A nanobody against an ATP synthase delta/epsilon domain

A glycine lay in the middle of the site, on a strand where the lack of a side chain left the backbone within a binder's reach. The target was a protein from the Parcubacteria group containing the N-terminal domain of the ATP synthase F1 delta/epsilon subunit, and the binder was a nanobody. All structures and changes in binding described here came from computation, not from the laboratory.

Target sequence: MSENNMHVSVYSLGKTLYEGTVASATLPAEDGVIGILPHHVPLMTALKSGQMAVHTETGEQTFSIAGGFAYTDGKYLVVLAD

Starting nanobody: QVQLQESGGGSVQAGGSLRLSCVASGSIFSIAQTDWYRQAPGKQRELVAGIYSGGSTIYGDFVKGRFTISRDNAKNTVYLQMDSLKPEDTAVYYCAAFIQRSTNLPDVYWGHGTQVTVSS

Predicted starting complex, target first:
């Protein structure tokens, strides 16, 4: 159960927009929405303007972002928005 | 409601091949992505392969060209062709898909898994 989570950090200039442990995330990548699950292989991607979402045991939380960059290694997902 | 069903697992000798299928059914507006994961007893689940809505693919490092993920766009079906199988590939294989039921953001759905057993 806990091994099937990842830590997500979402930053925008000078602020942390979100930080938490999640079961899945969706990101507005340049080529469409992509999903990240725990133990995903390393991935870097540019993001376009759109919504991202995270799913936790308590539910879904969504964020509007204006673009940016994301990196994951399957244990961590870091989003640099703007 | 949306369901994923895996099929194609079974027992095979080392060096053999299997083709797994993942069929999505129910109220589906679109499928953004489908992944295959595997988990052996006592081990962490690991990504085997993924295919994105645009057709790009990604593979776990251990695959080393032995497996191929593909999609039949008309049938909501994703395949995993597994060649040159090794005993180390023995695991339960799960499909997971990011599916929109409407114009909302996708949710993730998991299949129940299919057992693959590779004997030496």
């Amino acid at each position: 159960m806990s091994e099937n989570n990842m830590h997500v950090s979402v930053y925008s200039l000078g602020k942390t927009l979100y930080e938490g442990t999640v079961a899945s995330a969706t990101l507005p990548a340049e080529d469409g929405v992509i999903g990240i699950l725990p133990h995903h292989v390393p991935l870097m991607t540019a993001l376009k303007s759109g919504q991202m979402a995270v799913h936790t045991e308590t539910g879904e939380q969504t964020f509007s972002i204006a673009g940016g960059f994301a990196y994951t290694d399957g244990k961590y997902l870091v989003v640099l928005a703007d | 409601q949306v369901q994923l069903q895996e099929s194609g697992g079974g027992s095979v000798q080392a060096g053999g091949s299997l083709r797994l299928s993942c069929v999505a059914s129910g109220s589906i507006f679109s499928i953004a992505q489908t992944d295959w994961y595997r988990q052996a007893p006592g081990k962490q689940r690991e990504l085997v392969a993924g295919i994105y809505s645009g057709g790009s693919t990604i593979y776990g490092d251990f695959v080393k060209g032995r497996f191929t993920i593909s999609r039949d766009n008309a049938k909501n079906t994703v395949y995993l062709q597994m060649d040159s199988l090794k005993p180390e590939d023995t695991a339960v294989y799960y499909c997971a898909a990011f599916i929109q039921r409407s114009t909302n953001l996708p949710d993730v759905y998991w299949g129940h898994g299919t057992q693959v057993t590779v004997s030496s």

Residues are numbered sequentially along each chain, without an antibody numbering scheme. At the start, the nanobody's Gln33, in CDR1, hydrogen-bonded to the backbone of that glycine, the target's Gly35. Framework residues Tyr37, Gln44, Leu47 and Trp110 met the target's loop from Leu37 to Val41, while CDR2 and CDR3 reached onto the neighboring strands. Each trial was made on the best design so far, called the parent.

The first trial put lysine in place of Gly54, a CDR2 residue with no steady contact with the target. The substitution was predicted to strengthen binding, and the variant became the parent. Lys54 only grazed the target's Asp31. A positive charge near that carboxylate may have helped, although no salt bridge appeared.

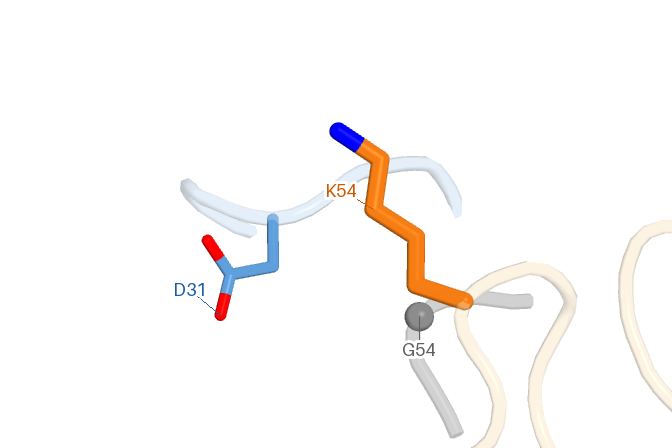
Lysine (orange, new) in place of Gly54 (gray, old), with the target's Asp31 (blue). The close-ups each come from a single predicted structure, whose polar contacts are dashed; the text follows the consensus of the predictions, so the two can differ.

Next came aspartate in place of Tyr52, whose ring in CDR2 rested on the target's Ile34. In the model, this variant engaged the target far less strongly than the parent did, and it was dropped. No reliable pose emerged. Presumably a short, charged side chain was a poor cover for isoleucine.

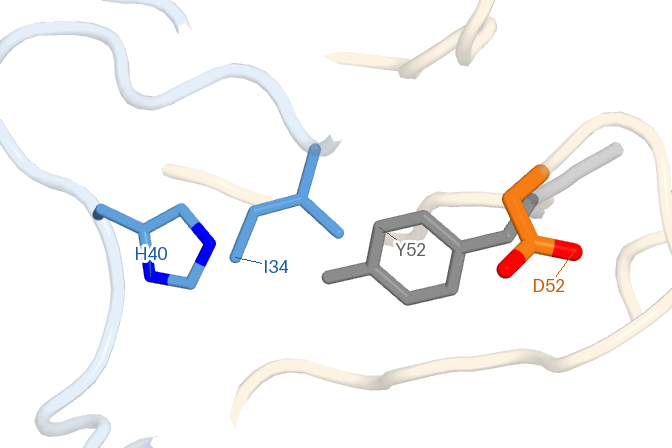
Aspartate in place of Tyr52, laid onto the earlier pose, with the target's Ile34 and His40.

The third trial combined leucine in place of Ile58, which touched the target's His40 and Val41 from CDR2, with lysine in place of Pro106, which lay against the target's Val33 from CDR3. Together they appeared to disfavor predicted binding heavily, and neither was kept. Leu58 held the same contacts, and Lys106 formed a salt bridge with the target's Glu60. However, the Val33 contact went, the binder's Leu105 left the target's Gln51, and the binder's Asp107 lost a hydrogen bond to the target's His55. Losing proline may have loosened the loop at a cost the salt bridge could not repay.

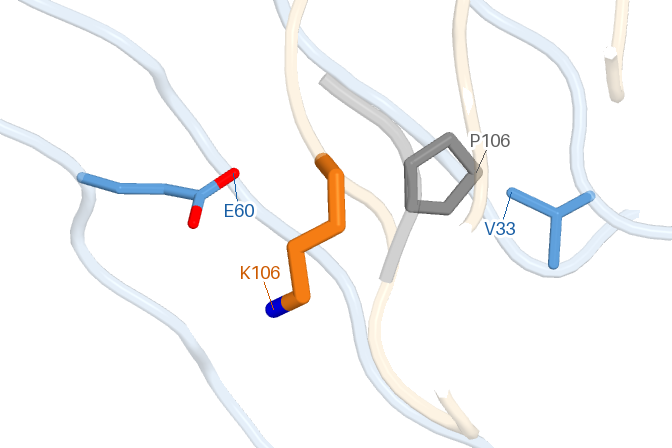
Lysine in place of Pro106, with the target's Val33 and Glu60.

The fourth trial put phenylalanine in place of Tyr52, on the target's Ile34, and asparagine in place of Asp107, the hydrogen-bond partner of the target's His55. The computed effect on binding was favorable, and both went into the new parent. Phe52 still covered Ile34, while Asn107 kept the hydrogen bond and also nestled against His55. Asp107 had sat near the target's Glu60 in the starting design, so a neutral amide may have relieved repulsion, but the two substitutions were not tested apart.

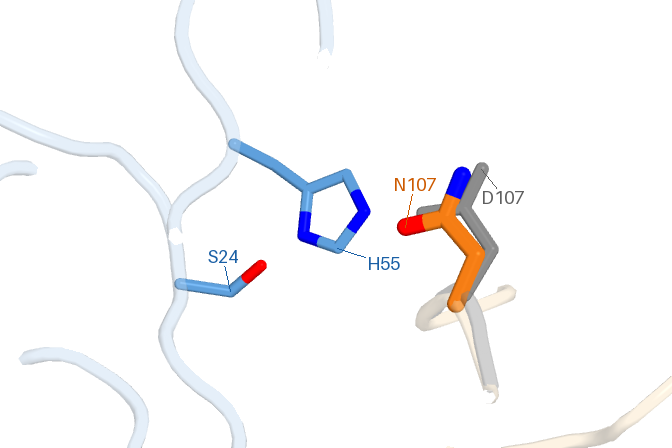
Asparagine in place of Asp107, with the target's Ser24 and His55.

In the fifth trial, histidine took the place of Pro106, against the target's Val33, and tryptophan that of Val108, against the target's Leu37. The prediction classed the pair as strongly affinity-reducing, so the parent stayed. His106 still met Val33, Trp108 reached both Gly35 and Leu37, and the binder's Phe98 picked up the target's Ile34. Meanwhile the binder's Gln33, Tyr37 and Leu47 lost their packing against the target's Gly35, His39 and His40, respectively. The larger rings may have pushed the nanobody out of its seat.

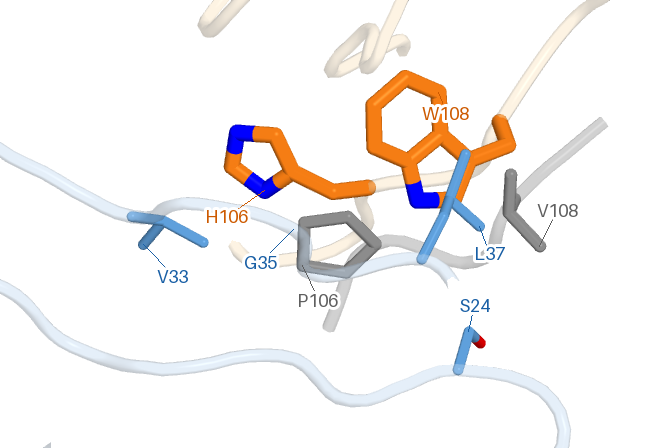
Tryptophan in place of Val108 and histidine in place of Pro106, with the target's Ser24, Val33, Gly35 and Leu37.

The sixth trial placed serine at the binder's Asp35, a CDR1 residue that just brushed the target's Leu37. The variant was predicted to be a much weaker binder than the parent and was discarded. Ser35 made no lasting contact, and the binder's Tyr37 came off the target's His39, though its Phe98 gained the target's Ser24. So faint an original contact hardly explained the loss; the aspartate may have supported the nanobody's own binding surface.

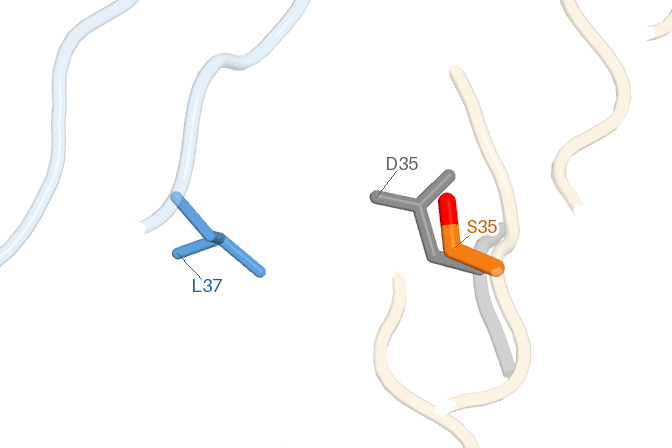
Serine in place of the binder's Asp35, with the target's Leu37.

The seventh trial put lysine in place of Phe52, the ring over the target's Ile34. This weakened modelled binding, and phenylalanine was retained. Lys52 still lay against Ile34. Its methylene chain could probably stand in for part of a ring, which would explain why it held a pose where aspartate had not.

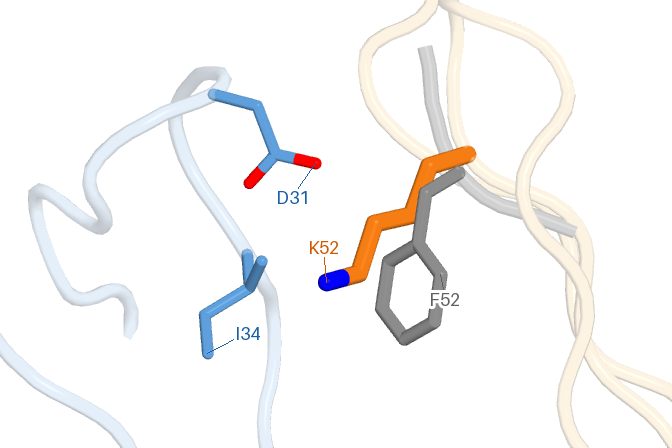
Lysine in place of Phe52, with the target's Asp31 and Ile34.

The eighth trial introduced leucine in place of both Ile58, then in light contact with the target's His40 and Val41, and Phe98, which spanned the target's Thr26, Gly35 and Leu37 from CDR3. The variant was expected to engage the target far less strongly than the parent, and it was set aside. It could not be placed with confidence. A flat ring plausibly suited the surface over glycine better than a branched chain, though Leu58 may have contributed.

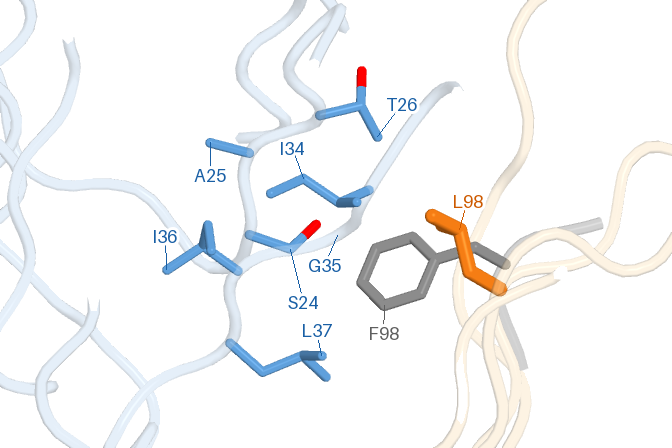
Leucine in place of Phe98, with the target's Ser24 to Thr26 and Ile34 to Leu37.

The ninth trial paired leucine in place of Phe98 with tyrosine in place of Leu105, a CDR3 residue touching the target's Gln51 and Thr62. Taken together, these appeared to disfavor computed binding greatly and went no further. Tyr105 hydrogen-bonded to the target's Thr26 and the backbone of Gln51, and lay across Met52 and Ala53 as well. But Leu98 touched Thr26 and Ile34, having left Gly35 and Leu37, and the binder's Tyr37 and Pro106 lost the target's His39 and Val33. New contacts at the edge apparently could not offset losses at the center.

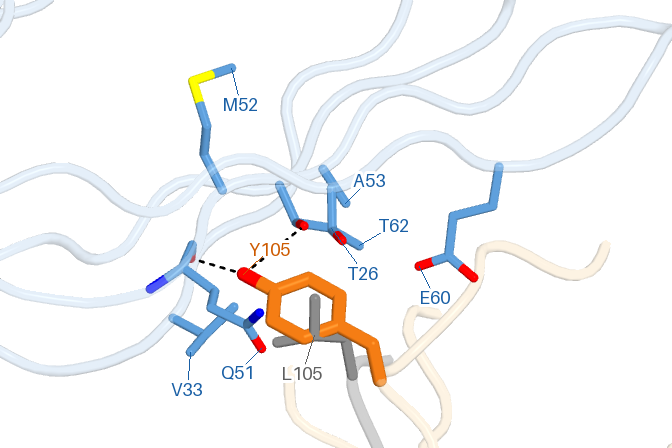
Tyrosine in place of Leu105, with the target's Thr26, Val33, Gln51 to Ala53, Glu60 and Thr62.

The tenth trial put tryptophan in place of Phe98, over the target's Thr26, Gly35 and Leu37, and proline in place of Thr103, a CDR3 residue with no steady contact. The predicted effect was unfavorable, and the parent stood. Trp98 kept Gly35 and Leu37 but traded Thr26 for Ile36, while Pro103 stayed clear of the target. The binder's Pro106 gained Thr26, but Leu105 and Asn107 lost their packing against the target's Thr62 and His55. Either the larger ring or the added proline could have shifted CDR3.

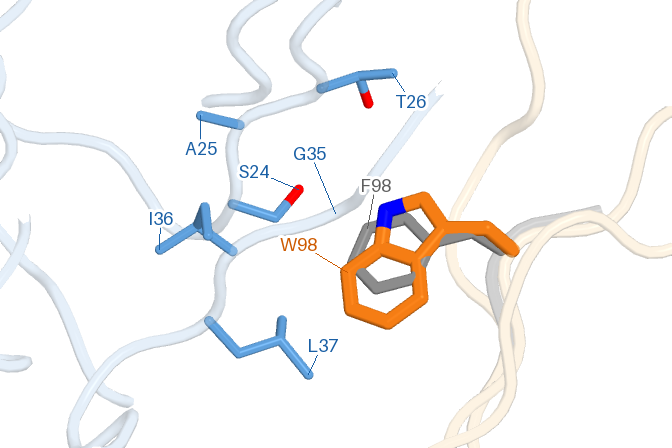
Tryptophan in place of Phe98, with the target's Ser24 to Thr26 and Gly35 to Leu37.

The eleventh trial put asparagine in place of both Gln33, bonded to the backbone of the target's Gly35, and Lys54, by then resting against the target's Asp31. The pair was computed to be affinity-enhancing and gave the next parent. Both asparagines preserved those contacts, and the binder's Phe98 added the target's Ser24. A shorter amide at 33 may have allowed a closer approach, though its share of the gain was not isolated. Position 54 evidently did not require a positive charge.

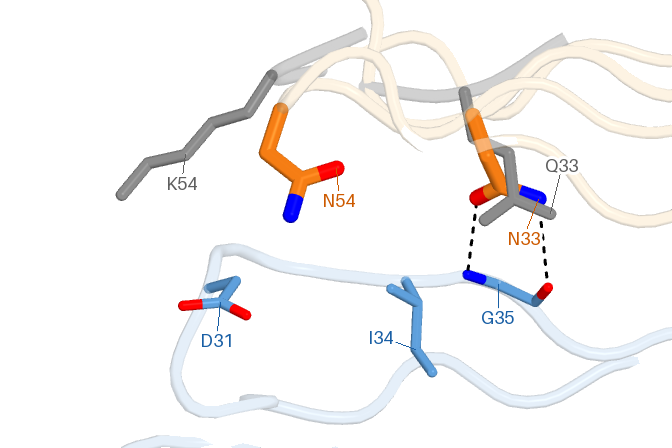
Asparagine in place of Gln33 and Lys54, with the target's Asp31, Ile34 and Gly35.

In the twelfth trial, valine replaced Ser53, which skimmed the target's Asp31 and Gly32 from CDR2, and glutamine replaced Pro106, on the target's Val33. The variant was a far weaker binder by prediction and was not kept. With no dependable pose, the cause was uncertain: valine may have crowded the target's loop, or CDR3 may have missed its proline.

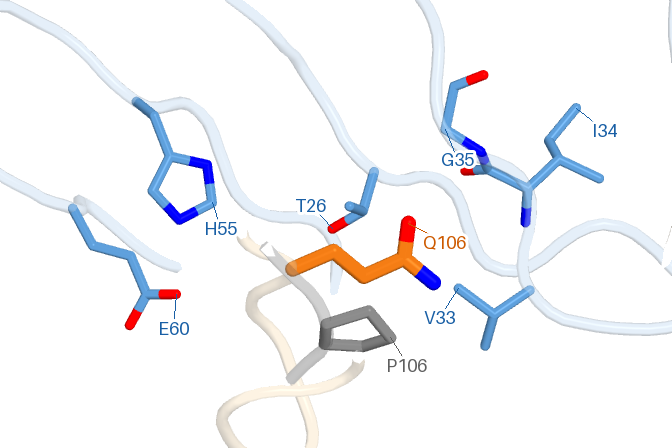
Glutamine in place of Pro106, laid onto the earlier pose, with the target's Thr26, Val33 to Gly35, His55 and Glu60.

The thirteenth trial put glutamate in place of Ala32, a CDR1 residue just within reach of the target's Val33, and glutamine in place of Ile58, on the target's Val41. These weakened predicted binding, leaving the parent unchanged. Glu32 settled against Val33, and Gln58 stayed on Val41. Each now offered a polar side chain to a valine, probably giving up water without a compensating bond.

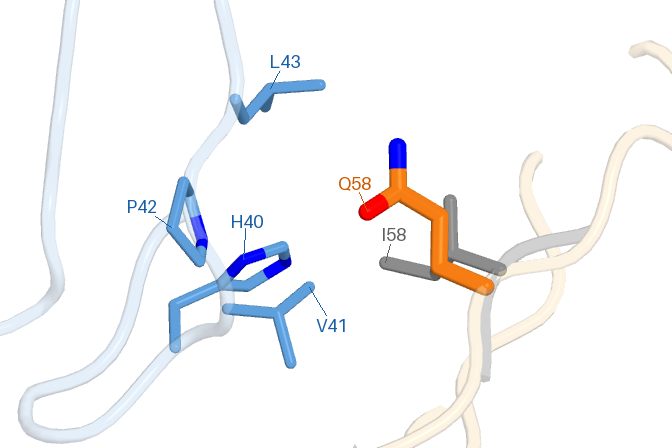
Glutamine in place of Ile58, with the target's His40, Val41, Pro42 and Leu43.

The fourteenth trial put serine in place of Asn33, which touched the target's Gly35 and hydrogen-bonded to its backbone. The modelled variant engaged the target far less strongly than the parent and was dropped. It found no convincing pose. Since glutamine and asparagine had both made this bond, serine was probably too short to reach.

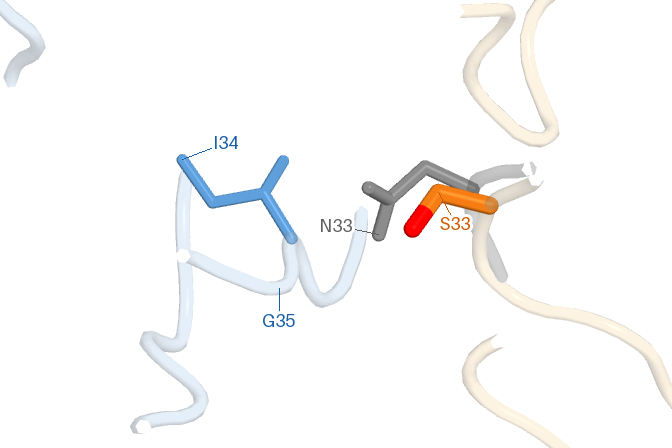
Serine in place of Asn33, with the target's Ile34 and Gly35.

The fifteenth trial returned to serine in place of the binder's Asp35, still at the fringe of the target's Leu37. Taken on its own, the substitution again appeared to disfavor predicted binding sharply, and aspartate stayed. This time the pose itself was uncertain. A large loss in two different parents strengthened the case for an indirect, structural role.

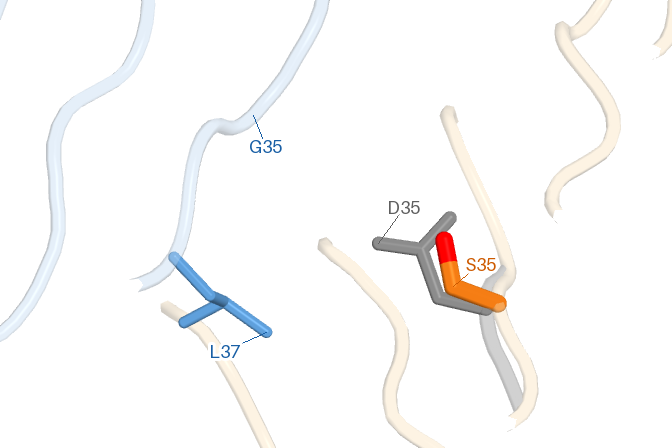
Serine in place of the binder's Asp35, laid onto the earlier pose, with the target's Gly35 and Leu37.

The sixteenth trial put glutamine in place of Leu105, on the target's Gln51, and valine in place of Pro106, on the target's Val33. The computed effect was very unfavorable, and neither was carried forward. Gln105 merely grazed the target's Glu60, and Val106 moved to the target's Thr26. Both original contacts were gone, suggesting that this stretch of CDR3 had slipped.

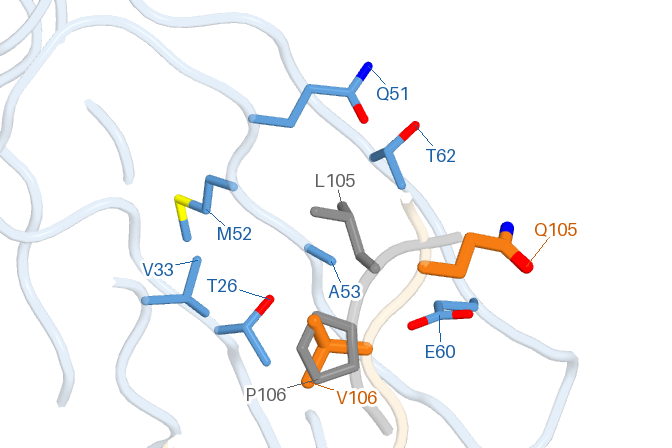
Glutamine in place of Leu105 and valine in place of Pro106, with the target's Thr26, Val33, Gln51 to Ala53, Glu60 and Thr62.

The best design was therefore the one from the eleventh trial, differing from the start by Asn33, Phe52, Asn54 and Asn107. It was predicted to bind far better than the starting nanobody, with a confidently modelled interface.

Final nanobody: QVQLQESGGGSVQAGGSLRLSCVASGSIFSIANTDWYRQAPGKQRELVAGIFSNGSTIYGDFVKGRFTISRDNAKNTVYLQMDSLKPEDTAVYYCAAFIQRSTNLPNVYWGHGTQVTVSS

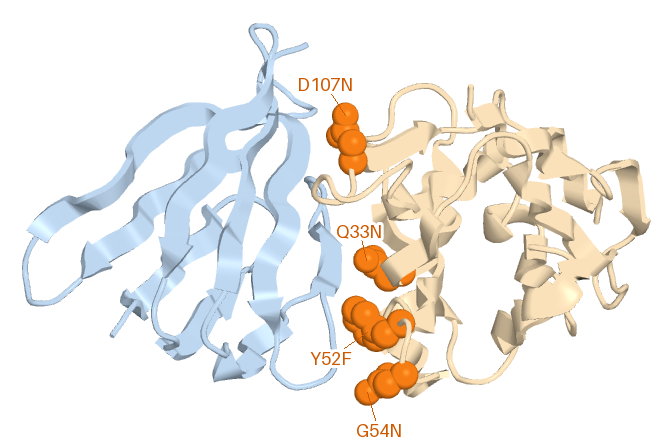
The final complex, with the target pale blue, the binder pale orange and the side chains that differ from the start as orange spheres.

At the center of this site, the predictions favored an amide at binder position 33 to bond with the target's Gly35 backbone, phenylalanine at 98 across Gly35 and Leu37, and an aromatic ring at 52 over Ile34. Around these, the best design had small neutral amides at 54 and 107, facing the target's Asp31 and His55, and nonpolar Ile58, Leu105, Pro106 and Val108 against its Val41, Gln51, Val33 and Leu37. The framework contacts with the target's Leu37 to Val41 loop were never substituted, but several poorer variants loosened them.

The predictions argued against charge at binder position 52 and serine at 33 or 35. Every variant that changed Ile58, Phe98 or Pro106 also fared worse, although always with a second substitution present. New salt bridges, hydrogen bonds and bulkier rings were not favored when they came at the expense of existing packing.